# Edits to a nanobody against a Paenibacillus cofactor biosynthesis domain protein

The starting design was a 125-residue nanobody that sat across strands, helices and a loop of its target, a dinitrogenase iron-molybdenum cofactor biosynthesis domain-containing protein from Paenibacillus. Each effect described rests on a model's assessment of a predicted interface, so structures and outcomes were computed, not measured.

Target sequence: MKVAVGSSDGFNVNQHFGRSDRFLIYEVDDEGFYSQTGIREIGNPASSQGHEQSRLEAVAEALADCSYVLVSQIGHGATAVLHNVGITALAVEAPIEKALNRLISFLHSGRGAILQ

Starting design: QVQLVETGGGLVQTGGSLRLSCKASGRTSSVVAMGWFRQAPGKERDFVAKISLVFGSTTYADSVKGRFTISRDNASNMVYLLMNNLKPEDTAVYYCAAGKSLSSGPLLESDVAYWGQGTQVTVSS

The two are predicted to dock like this:
């Protein structure tokens, strides 16, 4: 799976979703190992002035292959749009390694007993 | 689906303490946030507290900061609300809530995917 991370320094989740112009892309395998595999830059057409909705659509399109987006701040409107296209937004301010390890641990634990 | 069941409500004196519990069951793997709302008679349902199930970070309504503590037990899918120094204005039905994404700040009702049935808390003067 792919996880997009809003980071200005490559070490911390520290970018607000609405002001991020690029995201670090991490791939996480089925065993929970991860690596940075790229950077996704957000296209900023000349007509994007004054409208957060067109920026949000551009980010959602640029991250369409991601399952999760980690950013330090994100509003409810943005989380709803991302959710509708299959992207789970998670607000967190932490070192990237800690945030990714917490997310991976959460996903592998299943968050409770599921009897089948 | 996810089911949320609250327990621990009751009658308590002003200045007293009470701990609410919420057990989540069913397909809980998509639930990343849990929290509490409350609704006093004739009023809108208001946000009380939220916890990230992924990161453990917490958010509180201003009216309960310093008095209420939200916590979790990931092993049992339990979320708790410890309410200290209770006041008559804390009287309400308390609802457990669960969301599938985690924004900054308070949990809005529109972010809630699953609700509990509610538990009554009554604070007598």
């Amino acid at each position: 799976m792919k996880v997009a991370v809003g980071s200005s320094d490559g070490f911390n989740v520290n970018q607000h979703f609405g002001r991020s112009d690029r995201f670090l892309i991490y791939e996480v395998d089925d065993e929970g190992f991860y690596s940075q595999t790229g950077i996704r830059e957000i296209g900023n057409p000349a007509s994007s002035q004054g409208h957060e909705q067109s920026r949000l659509e551009a980010v959602a399109e640029a991250l369409a292959d991601c399952s999760y987006v980690l950013v330090s701040q994100i509003g409810h409107g943005a989380t709803a749009v991302l959710h509708n296209v299959g992207i789970t937004a998670l607000a967190v301010e932490a070192p990237i390694e800690k945030a990714l390890n917490r997310l991976i641990s959460f996903l592998h634990s299943g968050r409770g007993a599921i009897l089948q | 689906q996810v089911q949320l069941v609250e327990t621990g409500g009751g009658l308590v004196q002003t200045g007293g303490s009470l701990r609410l519990s919420c057990k989540a069951s069913g397909r809980t793997s998509s639930v990343v946030a849990m929290g509490w709302f409350r609704q006093a008679p004739g009023k809108e349902r208001d946000f009380v507290a939220k916890i990230s199930l992924v990161f453990g970070s917490t958010t509180y309504a201003d009216s309960v900061k310093g008095r209420f503590t939200i916590s979790r037990d990931n092993a049992s899918n339990m979320v708790y609300l410890l309410m200290n120094n209770l006041k008559p204005e804390d009287t309400a039905v308390y609802y457990c809530a669960a969301g599938k994404s985690l924004s900054s700040g308070p949990l809005l009702e529109s972010d809630v995917a699953y609700w509990g049935q509610g538990t009554q808390v009554t604070v007598s003067s």

Numbering is sequential along each chain and follows no antibody scheme. Binder Val32 in CDR1, with Val54 and Phe55 in CDR2, covered a largely hydrophobic patch formed by target Leu90, Val92, Ala99, Arg102, Leu103 and Phe106. In CDR3, binder Leu102 paired its backbone with the target strand at Ala89 and Ala91, and binder Ser104 hydrogen-bonded to the target loop at Ile74. Several other CDR3 residues surrounded target His76. Each mutant was made from, and compared with, the working design, meaning the best one up to that point.

## p.Ser29Asp/p.Ser104Gly/p.Asp111Val

Predicted binding was greatly reduced by p.Ser29Asp/p.Ser104Gly/p.Asp111Val, and the starting design was kept. Binder Ser29 in CDR1 had only grazed the target, whereas Ser104 and Asp111 had hydrogen-bonded to target Ile74 and His76, respectively. Glycine and valine cannot form side-chain hydrogen bonds, which may have mattered, but the mutant could not be placed reliably and the edits were not separated.

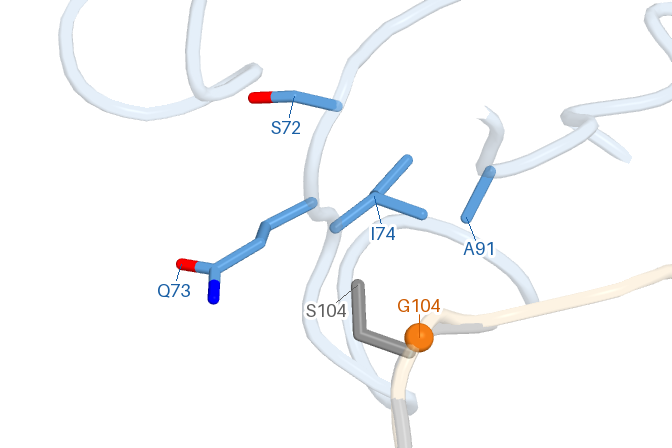
Binder p.Ser104Gly near target Gln73 and Ile74, with the old side chain gray, the new one orange and target residues blue. Only one of the repeated predictions is pictured each time, with dashes for its possible hydrogen bonds; a bond that most other predictions lack is treated as absent in the text.

## p.Ser104Leu

On its own, p.Ser104Leu made the nanobody far less likely to bind, by the model, and was discarded. The serine had rested against target Gln73 and hydrogen-bonded to the backbone of Ile74. No dependable pose emerged with leucine, suggesting that a bulky nonpolar side chain was poorly suited to this loop's polar backbone.

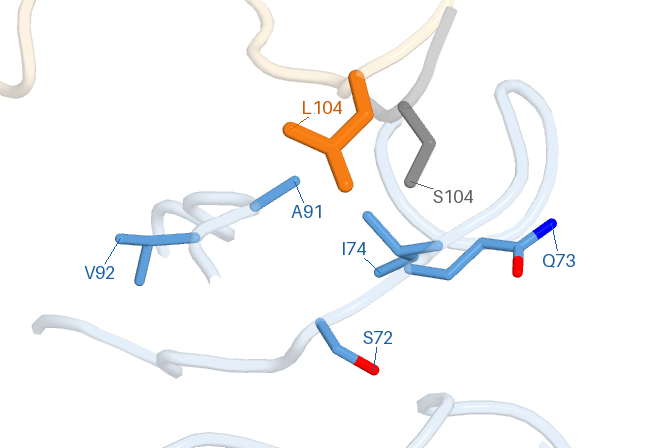
Binder p.Ser104Leu beside target Ser72, Gln73 and Ile74.

## p.Phe55Asn

The edit p.Phe55Asn was expected to reduce affinity sharply and was not kept. The CDR2 phenylalanine had lain against target Leu90, Val92, Ala99 and Arg102, between a strand and a helix. The mutant had no well-defined placement, probably because a small polar amide could not replace the ring's hydrophobic packing.

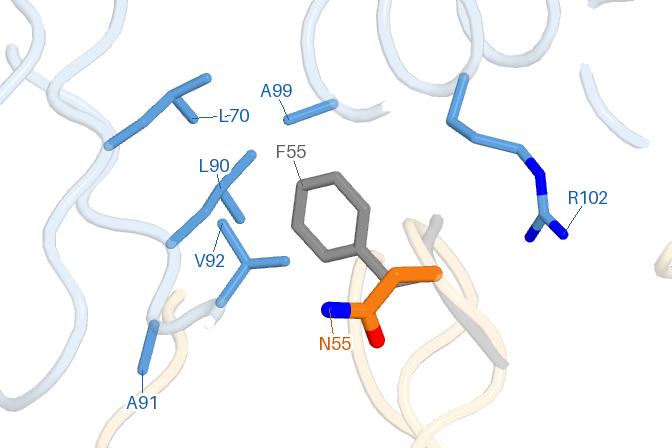
Binder p.Phe55Asn, laid onto the earlier pose, among target Leu90, Val92, Ala99 and Arg102.

## p.Leu53Ile/p.Phe55Arg/p.Asp111Leu

With p.Leu53Ile/p.Phe55Arg/p.Asp111Leu, predicted binding fell steeply, and the starting design stayed. Binder Leu53 had only brushed target Phe106. Arginine would bring positive charge into the hydrophobic patch beside target Arg102, and leucine would forfeit the hydrogen bond to target His76. Either could have contributed, but no trustworthy pose was obtained.

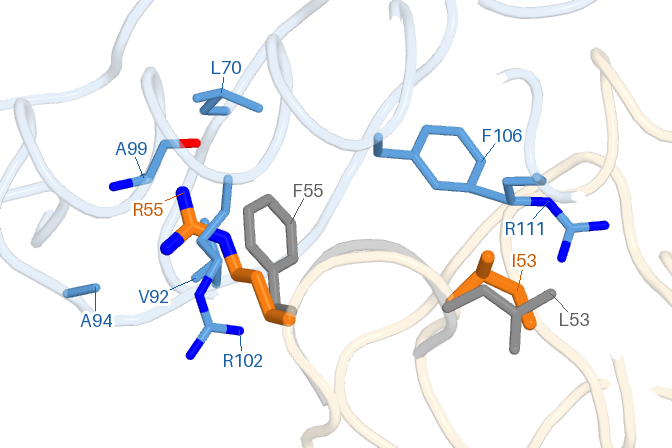
Binder p.Phe55Arg and p.Leu53Ile, laid onto the earlier pose, near target Val92, Arg102 and Phe106.

## p.Leu102Asp

Predicted binding was improved by p.Leu102Asp, and this mutant became the working design. Like leucine, the CDR3 aspartate paired its backbone with target Ala89 and Ala91 and touched Leu90. Elsewhere, binder Val32, Leu53 and Ser101 gained packing against target Thr88, Phe106 and Thr79, respectively. The edited residue's own contacts did not explain the gain, which may have reflected closer seating of the loops.

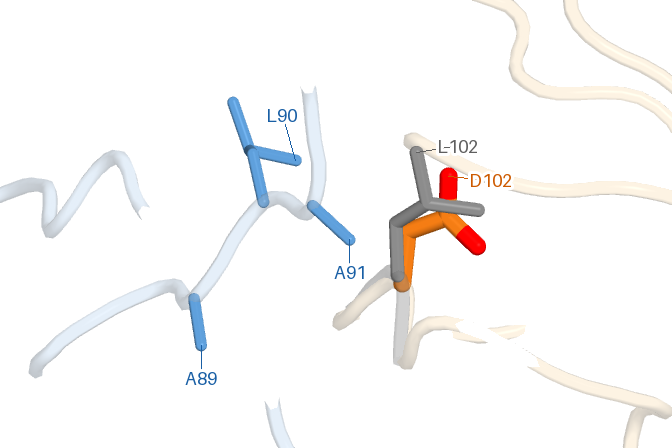
Binder p.Leu102Asp along target Ala89, Leu90 and Ala91.

## p.Gly26Gln/p.Val54Leu/p.Phe55Val

The mutant p.Gly26Gln/p.Val54Leu/p.Phe55Val was much less likely to bind, by the model, and was set aside. Binder Gly26 had been peripheral, while Val54 had fitted against target Leu90, Leu103 and Phe106. Enlarging that valine while shrinking the adjacent phenylalanine preserved hydrophobicity but may have spoiled the shape match. The pose was too uncertain to confirm this.

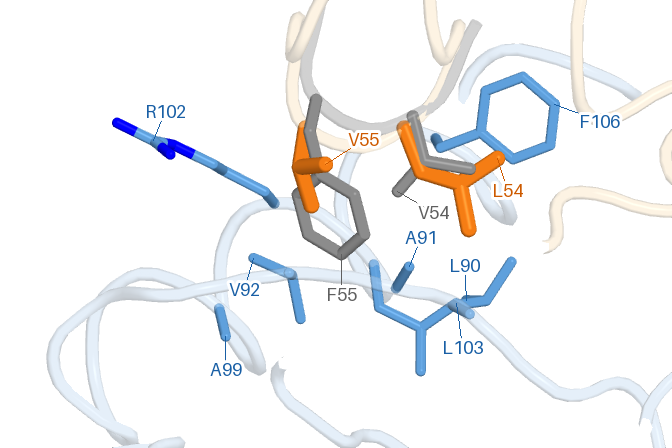
Binder p.Val54Leu and p.Phe55Val near target Leu90, Val92, Leu103 and Phe106.

## p.Ser57Ile

The edit p.Ser57Ile left predicted binding essentially unchanged, so the working design stood. The CDR2 serine had made no persistent contact, and isoleucine reached target Val92, while binder Ser101 lost its packing against target Thr79. An added hydrophobic contact thus brought no evident net benefit.

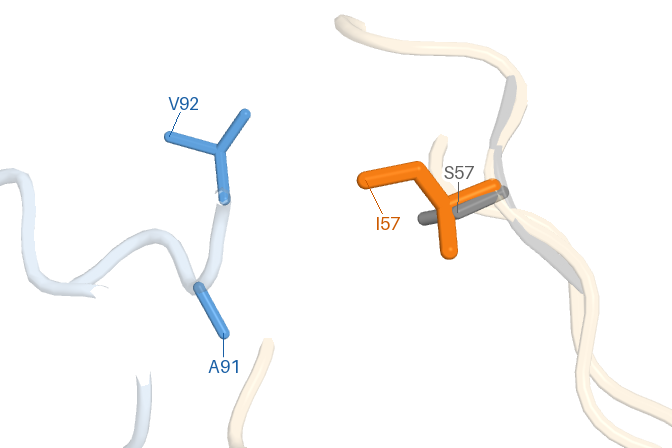
Binder p.Ser57Ile beside target Ala91 and Val92.

## p.Ser57Ile/p.Ser103Arg/p.Ser104Asn

Together, p.Ser57Ile/p.Ser103Arg/p.Ser104Asn were expected to enhance affinity, and all were carried forward. Binder Arg103 exchanged serine's hydrogen bond to target His76 for one to the backbone of Ile74, and its longer side chain extended the packing to target Gly75 and Thr79. Binder Asn104 hydrogen-bonded to the target backbone at Ser72 as well as Ile74.

Around target His76, binder Ser110 gained a contact while Pro106, Leu108 and Asp111 gave up contacts. Binder Ile57 scarcely reached the target and had been neutral alone, so the CDR3 pair was the likelier source of the gain, although neither edit was isolated.

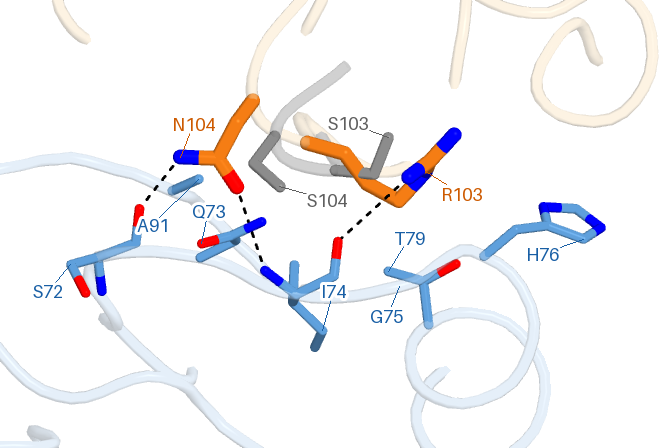
Binder p.Ser103Arg and p.Ser104Asn near target Ser72, Ile74, His76 and Thr79.

## p.Asp111Glu

Predicted binding was about the same after p.Asp111Glu, and the mutant was not adopted. The longer acid kept the hydrogen bond to target His76 and added packing against it. Binder Leu108 regained contact with that histidine, and Ser110 switched from packing to hydrogen bonding. Either acid appeared to suit the site.

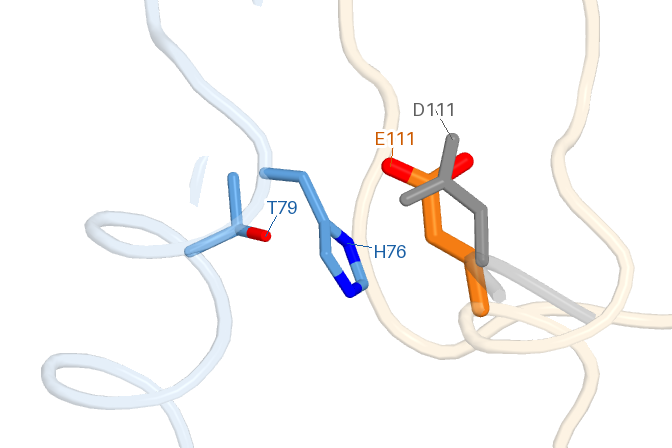
Binder p.Asp111Glu near target His76 and Thr79.

## p.Ser29Gly/p.Gly105Leu/p.Asp111Glu

By the model, p.Ser29Gly/p.Gly105Leu/p.Asp111Glu was more likely to bind, and it became the working design. Binder position 29 lost a faint contact with target Arg111, and position 105 had no stable contact before or after. Binder Glu111 lay against target His76, with the hydrogen bond now supplied by binder Ser110. Binder Asn104 traded its contacts with target Gln73 and Ile74 for packing against Ala91. These changes did not clearly explain the gain, though altered loop conformation was a possibility.

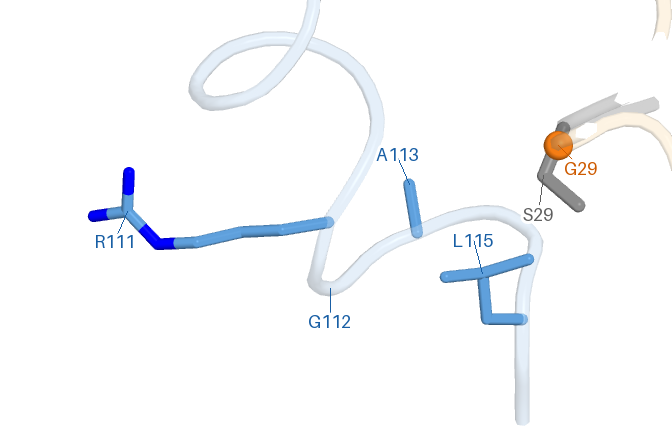
Binder p.Ser29Gly with target Arg111, Gly112 and Ala113.

## p.Gly26Asn/p.Gly29Phe/p.Phe55Met

The combination p.Gly26Asn/p.Gly29Phe/p.Phe55Met reduced predicted binding and was dropped. Binder Asn26 skimmed target Ile114, and Phe29 gained packing against target Phe106, Leu107 and Gly110, plus a backbone hydrogen bond to Tyr68. Binder Met55, however, lost the contact with target Leu90 and the backbone hydrogen bond to target Arg102. The CDR2 losses may have outweighed the new CDR1 contacts.

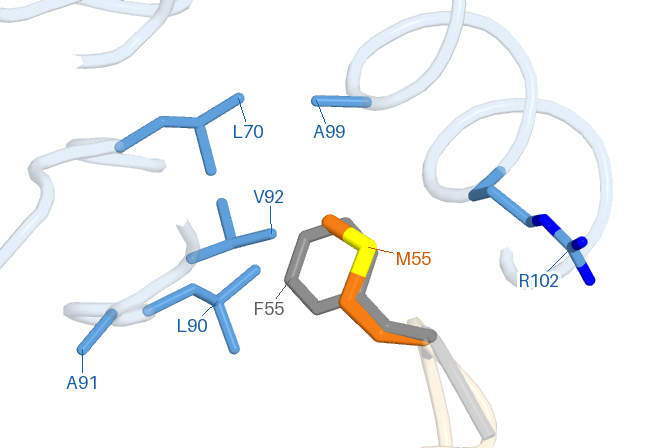
Binder p.Phe55Met among target Leu90, Val92, Ala99 and Arg102.

## p.Phe55Tyr

A large loss of affinity was predicted for p.Phe55Tyr, so phenylalanine was retained. Tyrosine kept the ring's contacts and added a hydrogen bond to the backbone of target Ala99, while binder Ser101 lost contact with target Ala89. The contacts alone did not account for so large an effect. Burying a hydroxyl in this hydrophobic site may have cost more than the new bond returned.

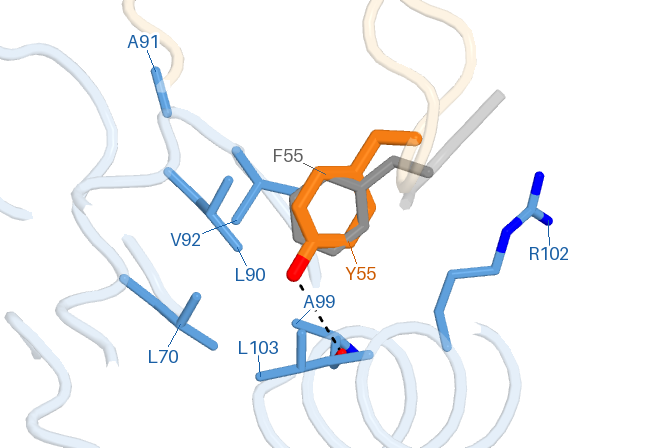
Binder p.Phe55Tyr among target Leu70, Leu90, Val92 and Ala99.

## p.Val32Tyr

The edit p.Val32Tyr strongly reduced predicted binding and was rejected. Tyrosine preserved the CDR1 valine's packing against target Thr88, Leu90 and Phe106 and added hydrogen bonds to target Tyr68 and Arg111. However, binder Val54 lost contact with target Leu90, as did binder Ser101 with target Thr79 and Ala89. The larger ring may have held the other loops away from the surface.

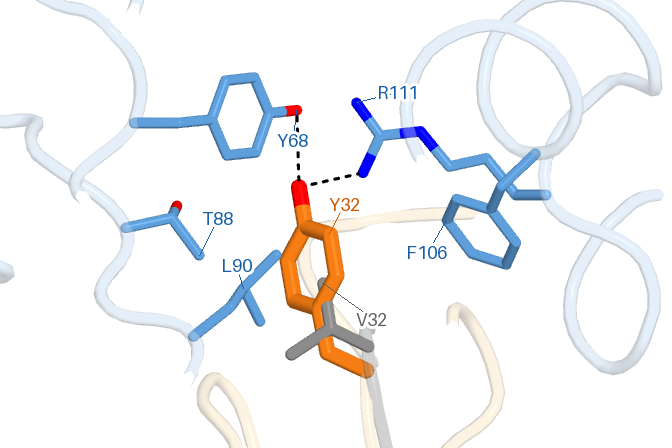
Binder p.Val32Tyr near target Tyr68, Thr88, Leu90 and Phe106.

## p.Lys100Glu/p.Arg103Thr/p.Glu111Asp

No clear change in affinity was expected from p.Lys100Glu/p.Arg103Thr/p.Glu111Asp, and the working design was kept. Binder Glu100 and Asp111 added hydrogen bonds to target His83 and His76, respectively, while binder Ser110 lost its bond to the latter. Binder Thr103 retained arginine's packing partners except target Gly75. Gains and losses along CDR3 may have balanced.

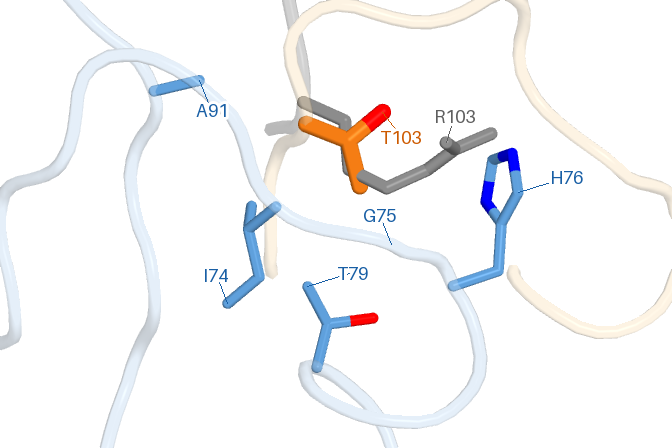
Binder p.Arg103Thr beside target Ile74, Gly75, His76 and Thr79.

## p.Arg27Lys

The p.Arg27Lys mutant was about as likely to bind as the working design, by the model, and was not taken forward. Neither residue at this CDR1 position made lasting contact with the target, and the positive charge was conserved.

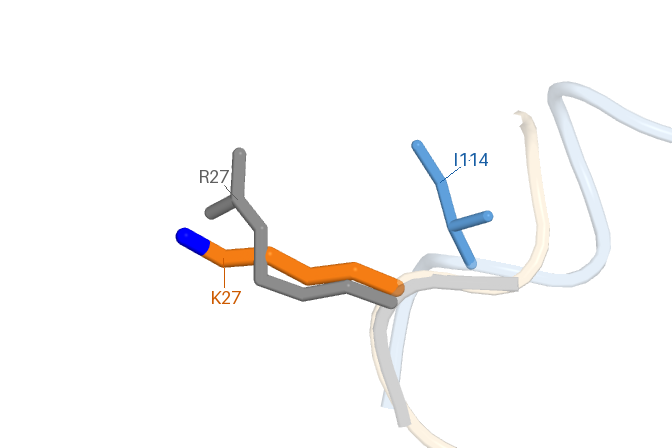
Binder p.Arg27Lys with target Ile114.

## p.Gly29Pro/p.Ser101Phe/p.Arg103Tyr

Predicted binding was much reduced by p.Gly29Pro/p.Ser101Phe/p.Arg103Tyr, and none of the edits was kept. Binder Pro29 grazed target Phe106, and binder Tyr103 no longer reached target Gly75. Binder Phe101 touched target Thr79, Ala80 and His83 but lost serine's contact with Ala89. The pose shifted, and binder Asp102, Phe55 and Ser110 lost hydrogen bonds to target Ala89, Arg102 and His76, respectively. Added bulk in CDR3 plausibly disturbed the strand pairing.

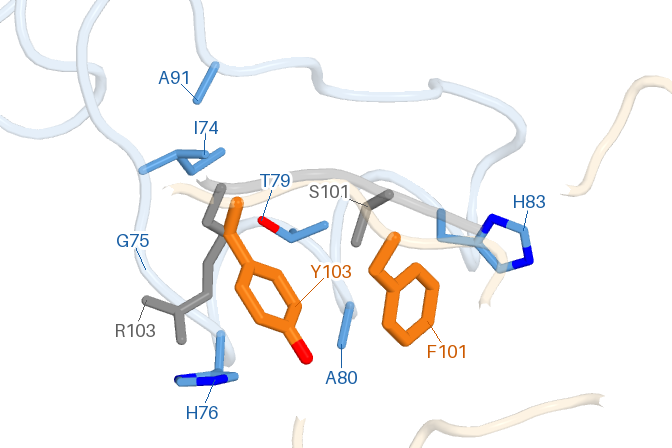
Binder p.Arg103Tyr and p.Ser101Phe near target Ile74, His76, Thr79 and His83.

## p.Glu111Arg

The charge reversal p.Glu111Arg was expected to reduce affinity greatly and was discarded. Arginine still lay against target His76, but binder Ser110 lost its hydrogen bond there, and binder Ser101 lost contact with target Ala89. Since both acids had been tolerated, a long, positive side chain seemed a poor partner for this histidine.

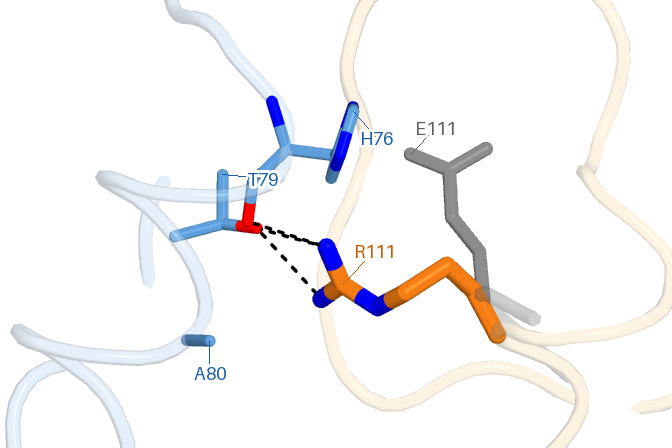
Binder p.Glu111Arg near target His76, Thr79 and Ala80.

## p.Gly26Leu/p.Phe55Met/p.Asp102Asn

The model made p.Gly26Leu/p.Phe55Met/p.Asp102Asn far less likely to bind, and the working design remained. Binder Gly26 had no regular contact, but Phe55 had occupied the hydrophobic patch and Asp102 had paired with target Ala89 and Ala91. Losing the ring or the charge could have contributed, but without a reliable pose the cause was unresolved.

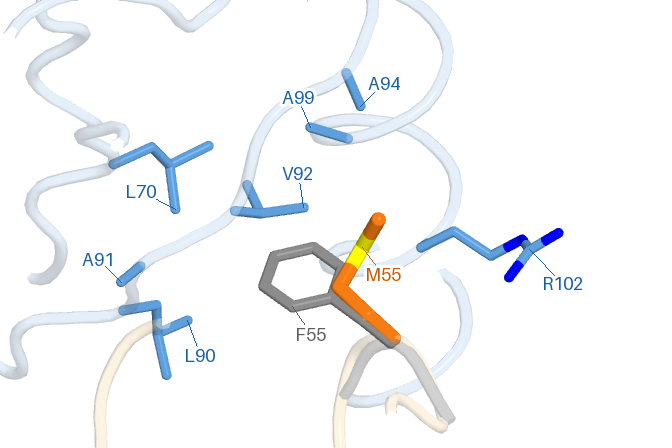
Binder p.Phe55Met, laid onto the earlier pose, near target Leu90, Val92 and Arg102.

## The final design

The best design overall carried p.Ser29Gly/p.Ser57Ile/p.Leu102Asp/p.Ser103Arg/p.Ser104Asn/p.Gly105Leu/p.Asp111Glu. Its predicted binding was greatly improved over the start, and its interface was modelled with confidence.

Final sequence: QVQLVETGGGLVQTGGSLRLSCKASGRTGSVVAMGWFRQAPGKERDFVAKISLVFGITTYADSVKGRFTISRDNASNMVYLLMNNLKPEDTAVYYCAAGKSDRNLPLLESEVAYWGQGTQVTVSS

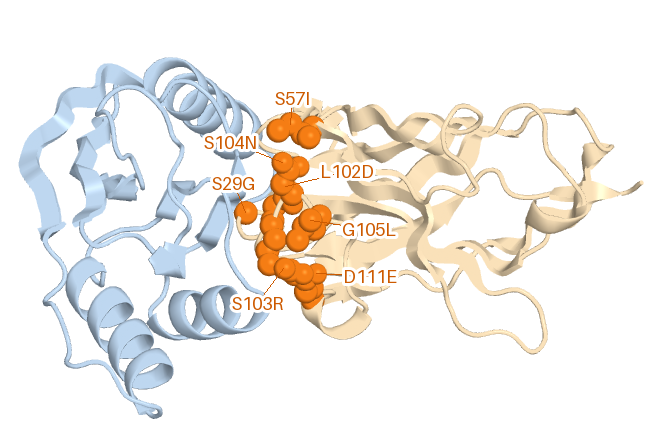
The whole final complex, with the target pale blue, the binder pale orange and side chains that differ from the start as orange spheres.

## What this target wants from a binder

On the patch around target Leu90, Val92 and Phe106, the predictions favored closely fitted nonpolar side chains: binder Val32, Leu53, Val54 and especially Phe55. Every mutant that replaced this phenylalanine fared worse.

In CDR3, they favored binder Asp102 paired with the target strand, and a polar residue at 104 able to hydrogen-bond to the target loop's backbone. Binder Arg103 covered target Ile74 to His76 and Thr79, although threonine was tolerated in one combination. Target His76 was best served by an acid at binder position 111, with Ser110 alongside, while binder Lys100 and the small Ser101 met the same helix.

The predictions argued against tyrosine at binder position 32 or 55, asparagine at 55, leucine at 104 and arginine at 111. Less certainly, because the edits came in combinations, they disfavored aromatic residues at 101 and 103 and nonpolar ones at 111. Preserving the hydrophobic fit and the strand pairing appeared to matter more than adding contacts.